# Tuning a nanobody against a SirA family protein

The target is a SirA family protein from Actinomycetota: MTDNVLTVDCSGLSCPEPALAAKKALTSTKSGIVEVLVDSTTSRDNVLRAGKRACWAGEALERDEGGFRVVFRK

The starting binder is a 125-residue nanobody: QVQLQESGGGLVQAGGSLRLSCAASGRTSSIYQVGWFRQAPGKEREFVATIIIRLGRTYYTDSVKGRFTISRDNAKNTVYLQMNSLKPDDTAVYYCAASELNLTPSSFQKYVDYWGQGTQVTVSS

Co-folded model of the target and the binder:
Amino acid sequence: MTDNVLTVDCSGLSCPEPALAAKKALTSTKSGIVEVLVDSTTSRDNVLRAGKRACWAGEALERDEGGFRVVFRK
Amino acid sequence: QVQLQESGGGLVQAGGSLRLSCAASGRTSSIYQVGWFRQAPGKEREFVATIIIRLGRTYYTDSVKGRFTISRDNAKNTVYLQMNSLKPDDTAVYYCAASELNLTPSSFQKYVDYWGQGTQVTVSS
Repeated sequence: MTDNVLTVDCSGLSCPEPALAAKKALTSTKSGIVEVLVDSTTSRDNVLRAGKRACWAGEALERDEGGFRVVFRK
Repeated sequence: QVQLQESGGGLVQAGGSLRLSCAASGRTSSIYQVGWFRQAPGKEREFVATIIIRLGRTYYTDSVKGRFTISRDNAKNTVYLQMNSLKPDDTAVYYCAASELNLTPSSFQKYVDYWGQGTQVTVSS
């Protein structure tokens, strides 16, 4: 599992960059785990929406250091 | 597609300095992260430094912190690695690498989209 994790760091990025990065990562990855790190609830929700459109099941978790980790698996 | 061309390598005495350049051409607007890796004879390629193009955020491997500085010139589509206080252990082929995503350093080491051909750096004792 950890060997196939792609982590996209969108910290410091504003709309629409986190959702675009998530879409690119998910469309270029066939299977495994993709994580997207974001700073805001707006970016969290937009990233989740991008994942749903790309047919990846996703969930968002709060990070201990603040912000969110949106995790997709297929 | 994107092409990366390294330059600036050479032979230098320990304690000296070199500045490597990585010039990008092609669809450079798609590049979000650039970095440097190096490979010494008989070793696996290892991460050296990376810069997030839009943010200017940088990361370095521990062995080069304080000695190497990665920087960018967006107008020239060029990233630099300033290498100071060079040691014989820094001898390696240095490769420029680029990604179309902003990645953590650990993911960058696995998901490089474009590689340069490498430039030799040799540090004599």

The site on the target combines strand residues (Val5 through Asp9, plus Leu37), a loop (Cys10 through Leu13) and a helical face (Glu17, Ala21, Lys24 and Ala25). The starting nanobody reaches it with its CDR2 and CDR3 loops. Numbering runs sequentially along each chain and follows no antibody scheme.

All structures and binding effects here are computed, not measured. Each variant is built on and compared with the template, the best design so far, and its replacements are dropped unless it takes over that role.

## Variant 1: Leu103→Arg/Ser107→Tyr

In the binder's CDR3, Leu103 rests against target Leu6 and Val8, while Ser107 touches target Thr7 and hydrogen-bonds to its backbone. Think of this pair as a major downgrade to predicted binding. No reliable pose emerges. A charge on a greasy patch and a ring replacing a small hydroxyl side chain are both plausible causes.

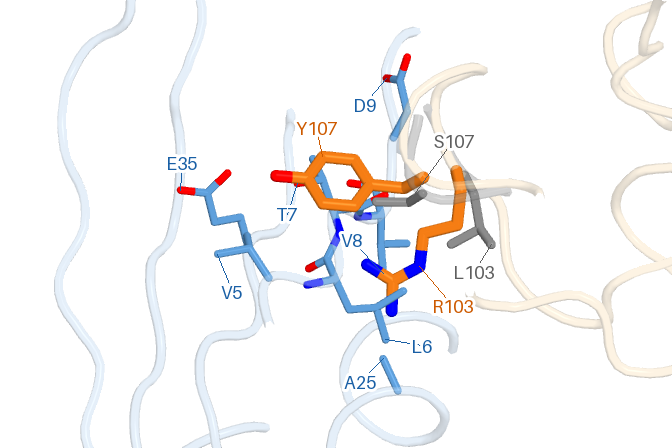
Leu103→Arg/Ser107→Tyr laid onto the earlier design's pose near target Leu6, Thr7 and Val8, with old side chains gray, new ones orange and target residues blue. These views use one predicted model apiece and draw its polar contacts as dashes; the discussion ignores those that don't recur across predictions.

## Variant 2: Leu55→Ser/Asn102→Asp/Thr104→Ser

Leu55 in CDR2 leans on target Leu13. In CDR3, Asn102 and Thr104 form backbone-to-backbone hydrogen bonds with target Asp9 and Thr7, respectively. Seemingly, this variant's predicted affinity is far below the template's. Its placement is uncertain, but Asp102 may repel target Asp9, and both serines offer less packing surface.

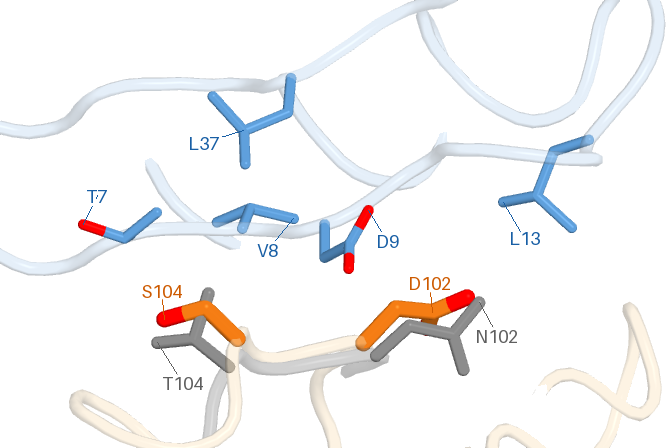
Asn102→Asp/Thr104→Ser near target Thr7, Val8 and Asp9.

## Variant 3: Ile52→Lys/Arg54→Lys/Leu55→Ile

All three positions lie in CDR2. Ile52 has no stable contact, Arg54 forms a salt bridge with target Glu17, and Leu55 meets target Leu13. If these replacements are introduced, binding is predicted to improve, and this variant becomes the template.

Lys52 now lies against target Asp9 and forms a salt bridge with it. Lys54 makes no lasting contact, and Ile55 only grazes target Ser11 and Leu13. The new charge pair may outweigh those losses, though its effect is not isolated.

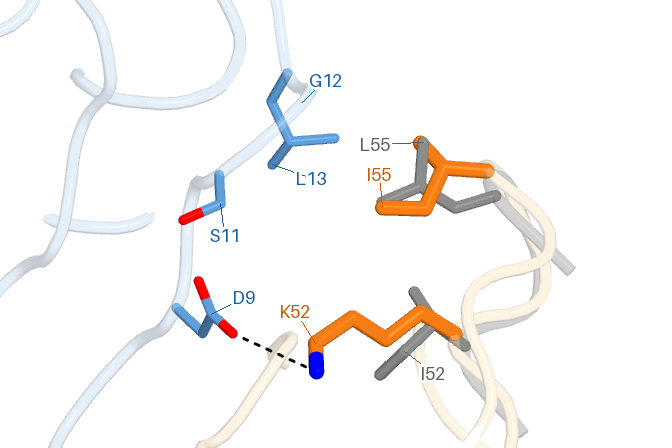
Leu55→Ile/Ile52→Lys near target Asp9, Ser11 and Leu13.

## Variant 4: Leu103→Trp/Thr104→His

Leu103 covers target Leu6 and Val8, and Thr104 sits against target Thr7, bonded to it through the backbone. Following these replacements, the nanobody is expected to bind much more weakly. The model cannot place it with confidence. Tryptophan may be too bulky for the spot that leucine fills, although histidine could contribute.

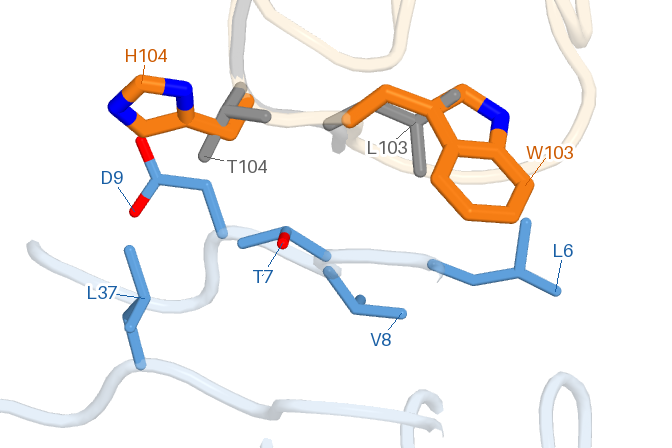
Leu103→Trp/Thr104→His near target Leu6, Thr7 and Val8.

## Variant 5: Tyr32→Arg/Leu101→Asp

In the template, CDR1's Tyr32 hydrogen-bonds to target Glu17, and CDR3's Leu101 nestles among target Val8, Ala21, Lys24 and Ala25. The predicted effect is that binding gets far weaker, with no dependable pose. Burying a carboxylate among mostly nonpolar groups is probably costly, even with a lysine nearby.

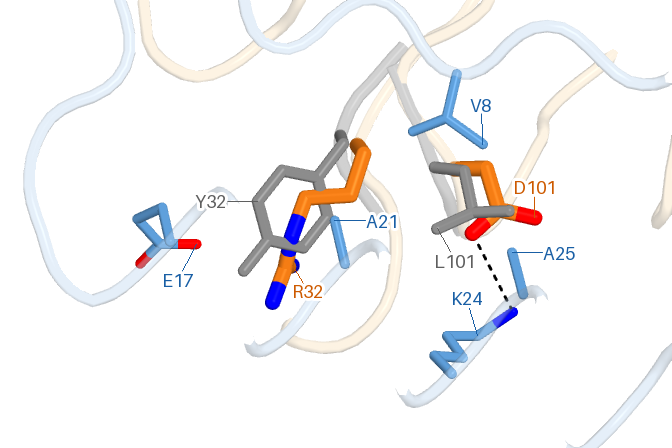
Leu101→Asp/Tyr32→Arg near target Val8, Glu17, Ala21, Lys24 and Ala25.

## Variant 6: Lys52→Tyr/Thr104→Tyr

Lys52 holds the salt bridge to target Asp9, and Thr104 pairs with target Thr7. Against the target, this variant is predicted to perform on par with the template, which stays in place.

Tyr52 hydrogen-bonds to Asp9, while Tyr104 keeps the backbone bond and spreads over target Thr7, Asp9 and Leu37. Binder Arg57, Tyr59 and Ser107 gain hydrogen bonds to target Ser11, Asp9 and the Val5 backbone, respectively. These gains may offset the lost salt bridge, and position 104 apparently has room for a ring.

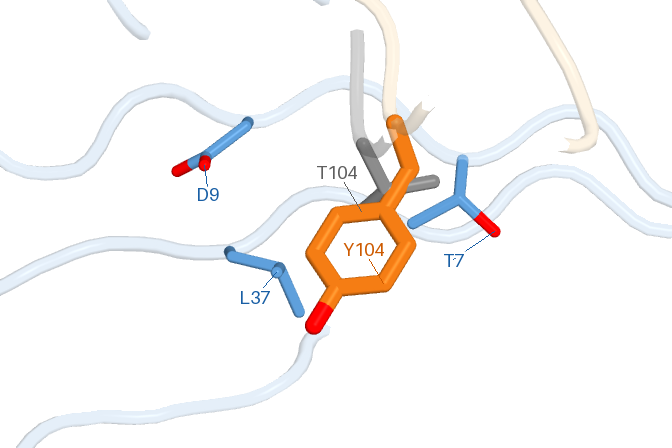
Thr104→Tyr near target Thr7, Asp9 and Leu37.

## Variant 7: Leu103→Phe/Ser107→Tyr

Leu103 contacts target Leu6 and Val8, and Ser107 bonds to the target's Thr7 backbone. Think of these two aromatics as a steep downgrade to modelled binding. No convincing pose results. Phenylalanine keeps position 103 nonpolar, so shape may be the problem, or Tyr107, shared with variant 1, may explain both results.

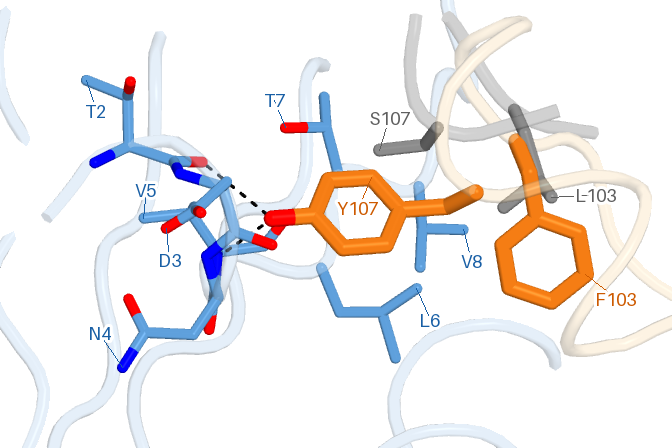
Ser107→Tyr/Leu103→Phe near target Val5, Leu6, Thr7 and Val8.

## Variant 8: Thr104→Val/Tyr111→Asn

Thr104 lies along target Thr7, and Tyr111, later in CDR3, touches target Val5 and Leu6. Seemingly, this variant's computed affinity is higher than the template's, so both replacements carry forward.

Val104 keeps the packing and backbone bond with Thr7, Asn111 touches only Leu6, and binder Arg57 gains a hydrogen bond to target Ser11. Valine has threonine's shape and favors extended backbones, which may suit pairing with a strand. The credit could also belong to Asn111.

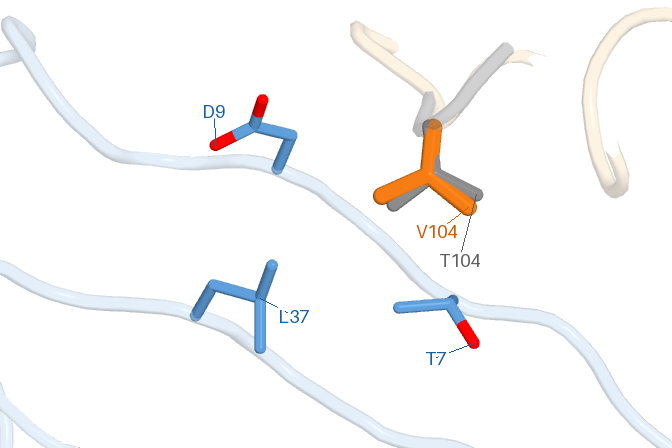
Thr104→Val near target Thr7, Asp9 and Leu37.

## Variant 9: Lys52→Leu/Glu100→Ile/Lys110→Ala

Lys52 and CDR3's Glu100 form salt bridges with target Asp9 and Lys24, respectively, while Lys110 has no persistent contact. If all three are replaced, modelled binding weakens sharply.

Leu52 and Ile100 still touch the same partners, and Ile100 bonds to Lys24 through its backbone, but both salt bridges vanish. Binder Tyr32 loses target Glu17, and Leu101 loses target Val8 and Ala21. New contacts from Ile55 and Arg57 to the target's loop apparently cannot compensate.

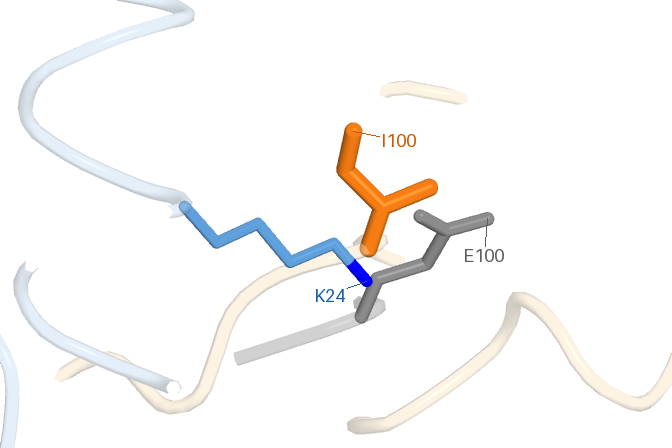
Glu100→Ile beside target Lys24.

## Variant 10: Leu101→Ile/Asn102→Phe

Leu101 sits between the target's strand and helix, and Asn102 shares a backbone bond with target Asp9. Following this change, predicted binding is much weaker, and no pose is trustworthy. Isoleucine branches closer to the backbone and may fit less well, while phenylalanine could crowd the strand pairing.

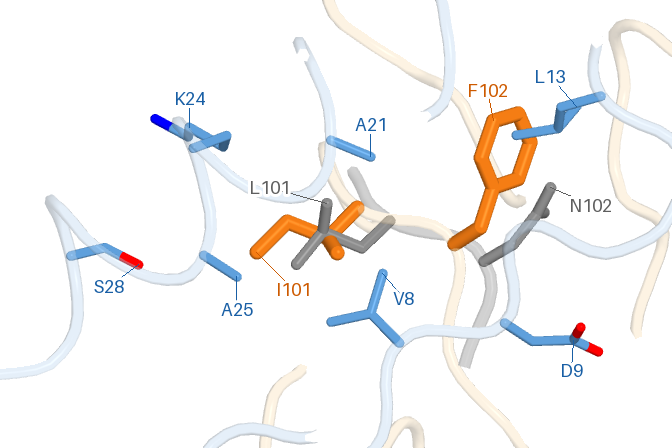
Leu101→Ile/Asn102→Phe near target Val8, Asp9, Ala21 and Ala25.

## Variant 11: Glu100→Ser/Leu101→Arg

Glu100 pairs with target Lys24, which Leu101 also touches, along with target Val8, Ala21 and Ala25. The expected effect is that binding gets far weaker. The model finds no firm pose, perhaps because the pair removes an acid and adds a positive charge beside Lys24.

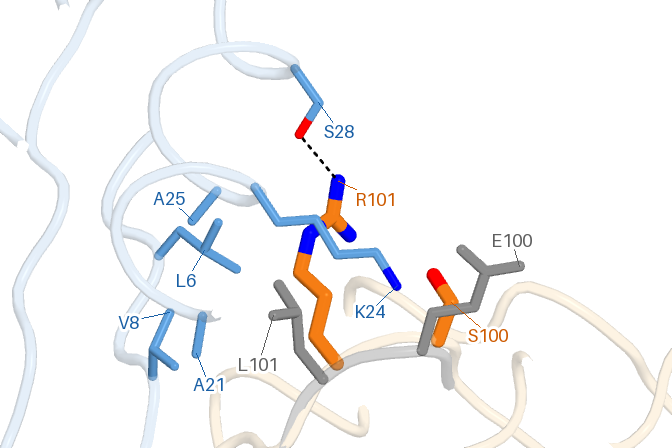
Leu101→Arg/Glu100→Ser near target Val8, Ala21, Lys24 and Ala25.

## Variant 12: Tyr32→Asp/Arg57→Lys

Tyr32 hydrogen-bonds to target Glu17. Arg57 in CDR2 makes a salt bridge with target Asp9 and a hydrogen bond with target Ser11. Against the target, this variant is predicted to perform worse than the template.

Lys57 only brushes those two partners. Asp32 takes over the salt bridge to target Lys24 from Glu100, which now bonds through its backbone. Binder Lys54 gains a bridge to target Glu17, but Leu101 loses target Val8. The rearranged charge pairs seem not to repay the losses.

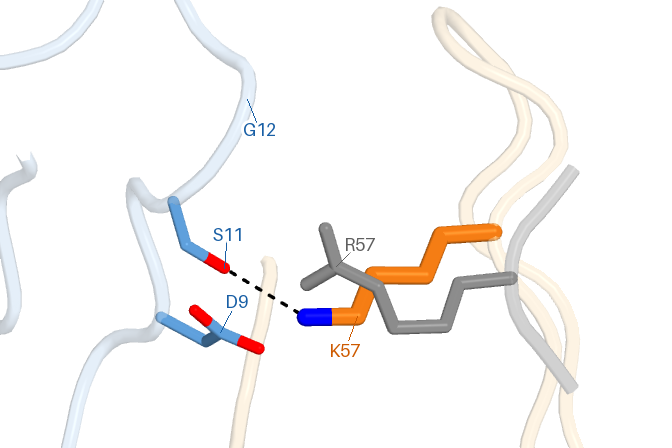
Arg57→Lys near target Asp9, Ser11 and Gly12.

## Variant 13: Arg57→Lys/Leu101→Gly/Val104→Ala

Arg57 engages target Asp9 and Ser11, Leu101 reaches target Val8 and the helix, and Val104 lies against target Thr7. Think of this trio as a severe downgrade to predicted binding. No credible pose remains. Glycine and alanine probably strip away too much nonpolar surface, and glycine may also loosen CDR3.

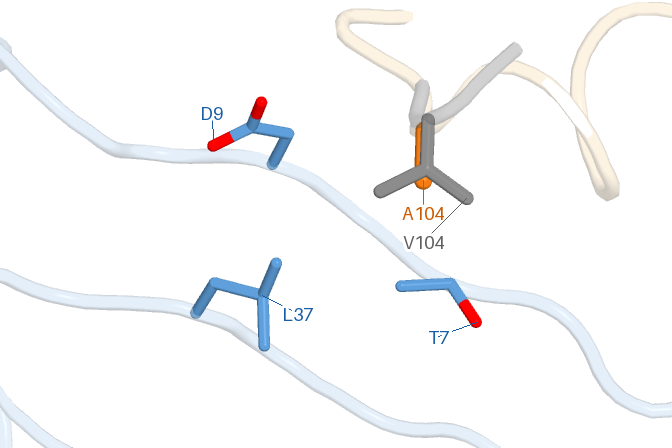
Val104→Ala near target Thr7, Asp9 and Leu37.

## Variant 14: Leu103→Val/Asn111→Gln

Leu103 and Asn111 both touch target Leu6, and Leu103 also reaches target Val8. Seemingly, this variant's modelled affinity is much lower than the template's.

Gln111 keeps its contact, but Val103 touches target Thr7 in place of Leu6 and Val8. Binder Leu101 also loses Val8, while Lys110 gains a bond to the target's Val5 backbone. Valine appears too short to do leucine's job.

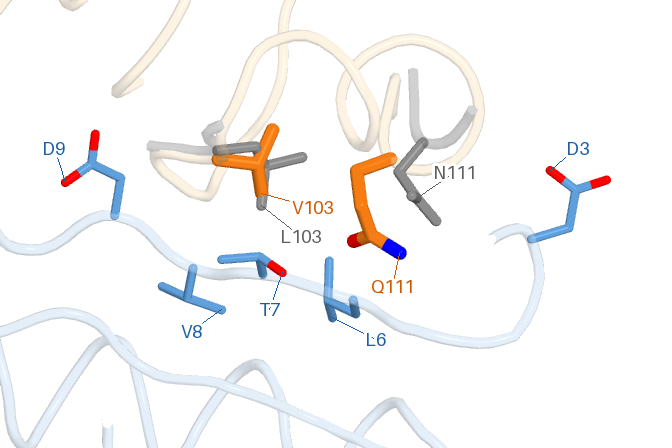
Leu103→Val/Asn111→Gln near target Leu6, Thr7 and Val8.

## Variant 15: Leu101→Ile/Asn111→Ile

Leu101 spans target Val8, Ala21, Lys24 and Ala25, and Asn111 meets target Leu6. If both become isoleucine, binding is predicted to weaken greatly.

Ile111 still touches Leu6, and Ile101 keeps the helix contacts but misses Val8. That suggests leucine's reach matters, although so small a contact change does not fully explain so large a drop.

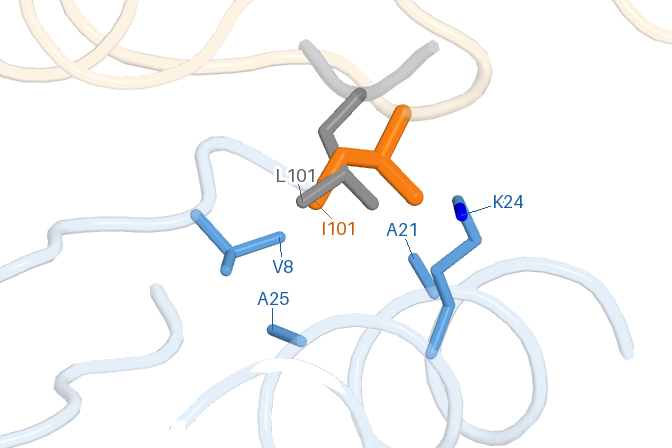
Leu101→Ile near target Val8, Ala21, Lys24 and Ala25.

## Variant 16: Leu101→Arg/Ser107→Asn

Leu101 occupies the patch beside target Ala21 and Ala25, and Ser107 bonds to the target's Thr7 backbone. Following these replacements, the nanobody is predicted to bind far more weakly, and its pose is unresolved. As in variant 11, arginine probably suits this nonpolar patch poorly, and asparagine may disrupt the serine's bond.

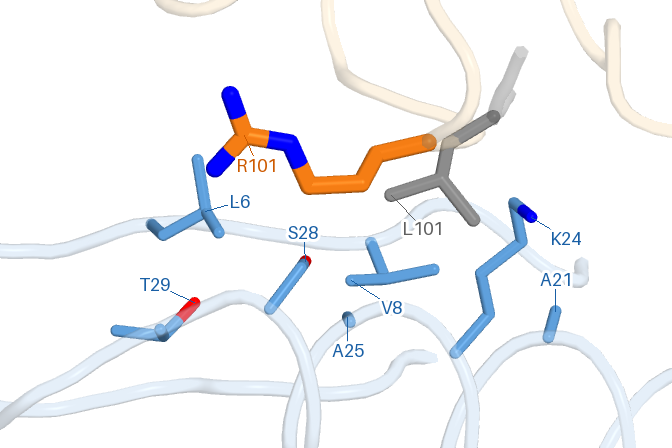
Leu101→Arg near target Val8, Ala21, Lys24 and Ala25.

## Variant 17: Ser107→Asp/Lys110→Ser

Ser107 hydrogen-bonds to the target's Thr7 backbone, while Lys110 has no regular partner. The computed effect is that binding gets much weaker, with no reliable placement. Charged aspartate cannot donate a hydrogen bond as serine can, which makes it the likelier cause, though losing Lys110 could matter too.

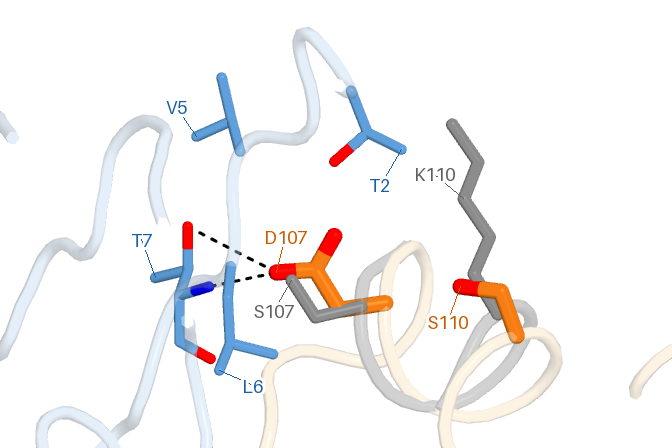
Ser107→Asp/Lys110→Ser near target Val5, Leu6 and Thr7.

## Variant 18: Ser106→Glu/Val112→Ala

Neither of these CDR3 residues has a stable contact with the target. This variant is predicted to perform better than the template, and it takes over that role.

The new side chains make no lasting contact either. Elsewhere, binder Lys52 gains hydrogen bonds to the side chain and backbone of target Ser11, and Ile55 settles against target Leu13. The Tyr32 bond to target Glu17, the Arg57 bridge to target Asp9 and Glu100's packing against target Lys24 are lost. An indirect shift in loop shape is possible, but the contacts do not settle the cause.

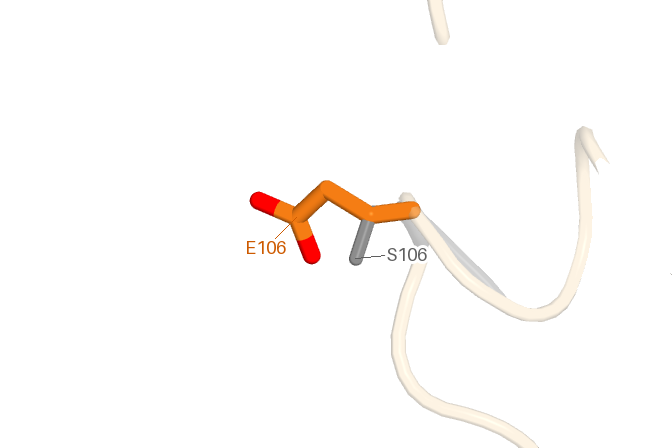
Ser106→Glu, with no target residue close enough to draw.

## Variant 19: Ser30→Ala/Tyr32→Phe/Ser107→Lys

In CDR1, Ser30 and Tyr32 only skim target Lys24 and Glu17, respectively. Ser107 still bonds to the target's Thr7 backbone. Think of this set as a large downgrade to expected binding. The pose is uncertain, but with such light CDR1 contacts, the long lysine at 107 is the main suspect.

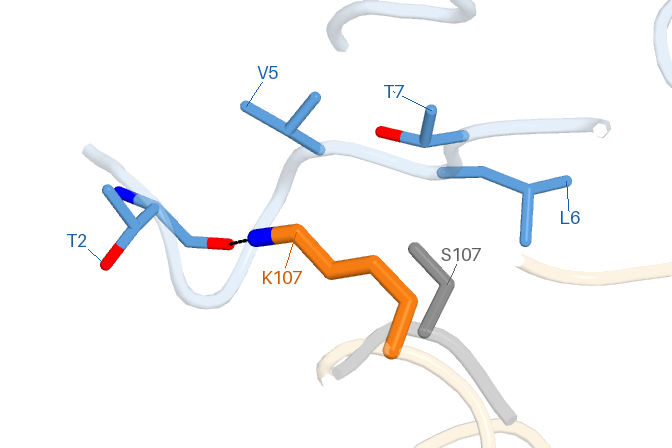
Ser107→Lys near target Val5, Leu6 and Thr7.

## The resulting design

The best design overall is variant 18: QVQLQESGGGLVQAGGSLRLSCAASGRTSSIYQVGWFRQAPGKEREFVATIKIKIGRTYYTDSVKGRFTISRDNAKNTVYLQMNSLKPDDTAVYYCAASELNLVPESFQKNADYWGQGTQVTVSS

It carries Ile52→Lys/Arg54→Lys/Leu55→Ile/Thr104→Val/Ser106→Glu/Tyr111→Asn/Val112→Ala. It is predicted to bind far better than the starting nanobody, with a confidently modelled interface.

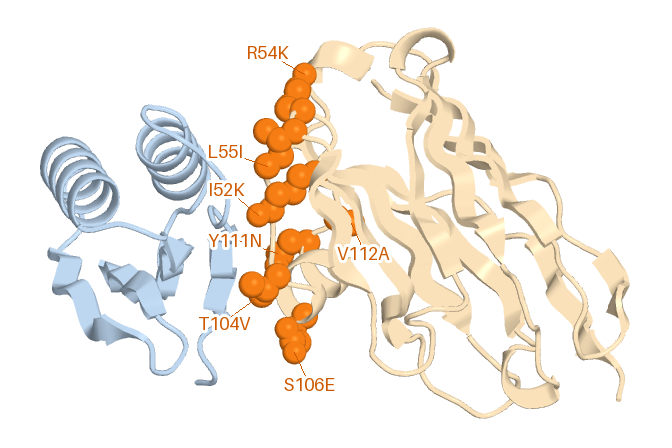
The whole final complex, with the target pale blue, the binder pale orange and side chains that differ from the start shown as orange spheres.

## What this target wants

The predictions favor a CDR3 that runs along the target's strand, with binder positions 102 and 104 bonding to the backbones of target Asp9 and Thr7. Asparagine at 102 and valine at 104 serve here, and 104 also accommodates threonine or tyrosine.

They also favor leucine at 101, facing target Ala21, Lys24 and Ala25, leucine at 103, covering target Leu6 and Val8, and a small serine at 107, bonding to the Thr7 backbone. Every variant that alters one of these three fares far worse, although each includes other replacements.

Around that core, the preferred design uses Lys52 for target Asp9 and Ser11, Glu100 for target Lys24, Ile55 against target Gly12 and Leu13, and Asn111 beside target Leu6. The predictions argue against adding charge or changing shape at the two leucines, enlarging Ser107, and trading both the Lys52 and Glu100 salt bridges for nonpolar contacts.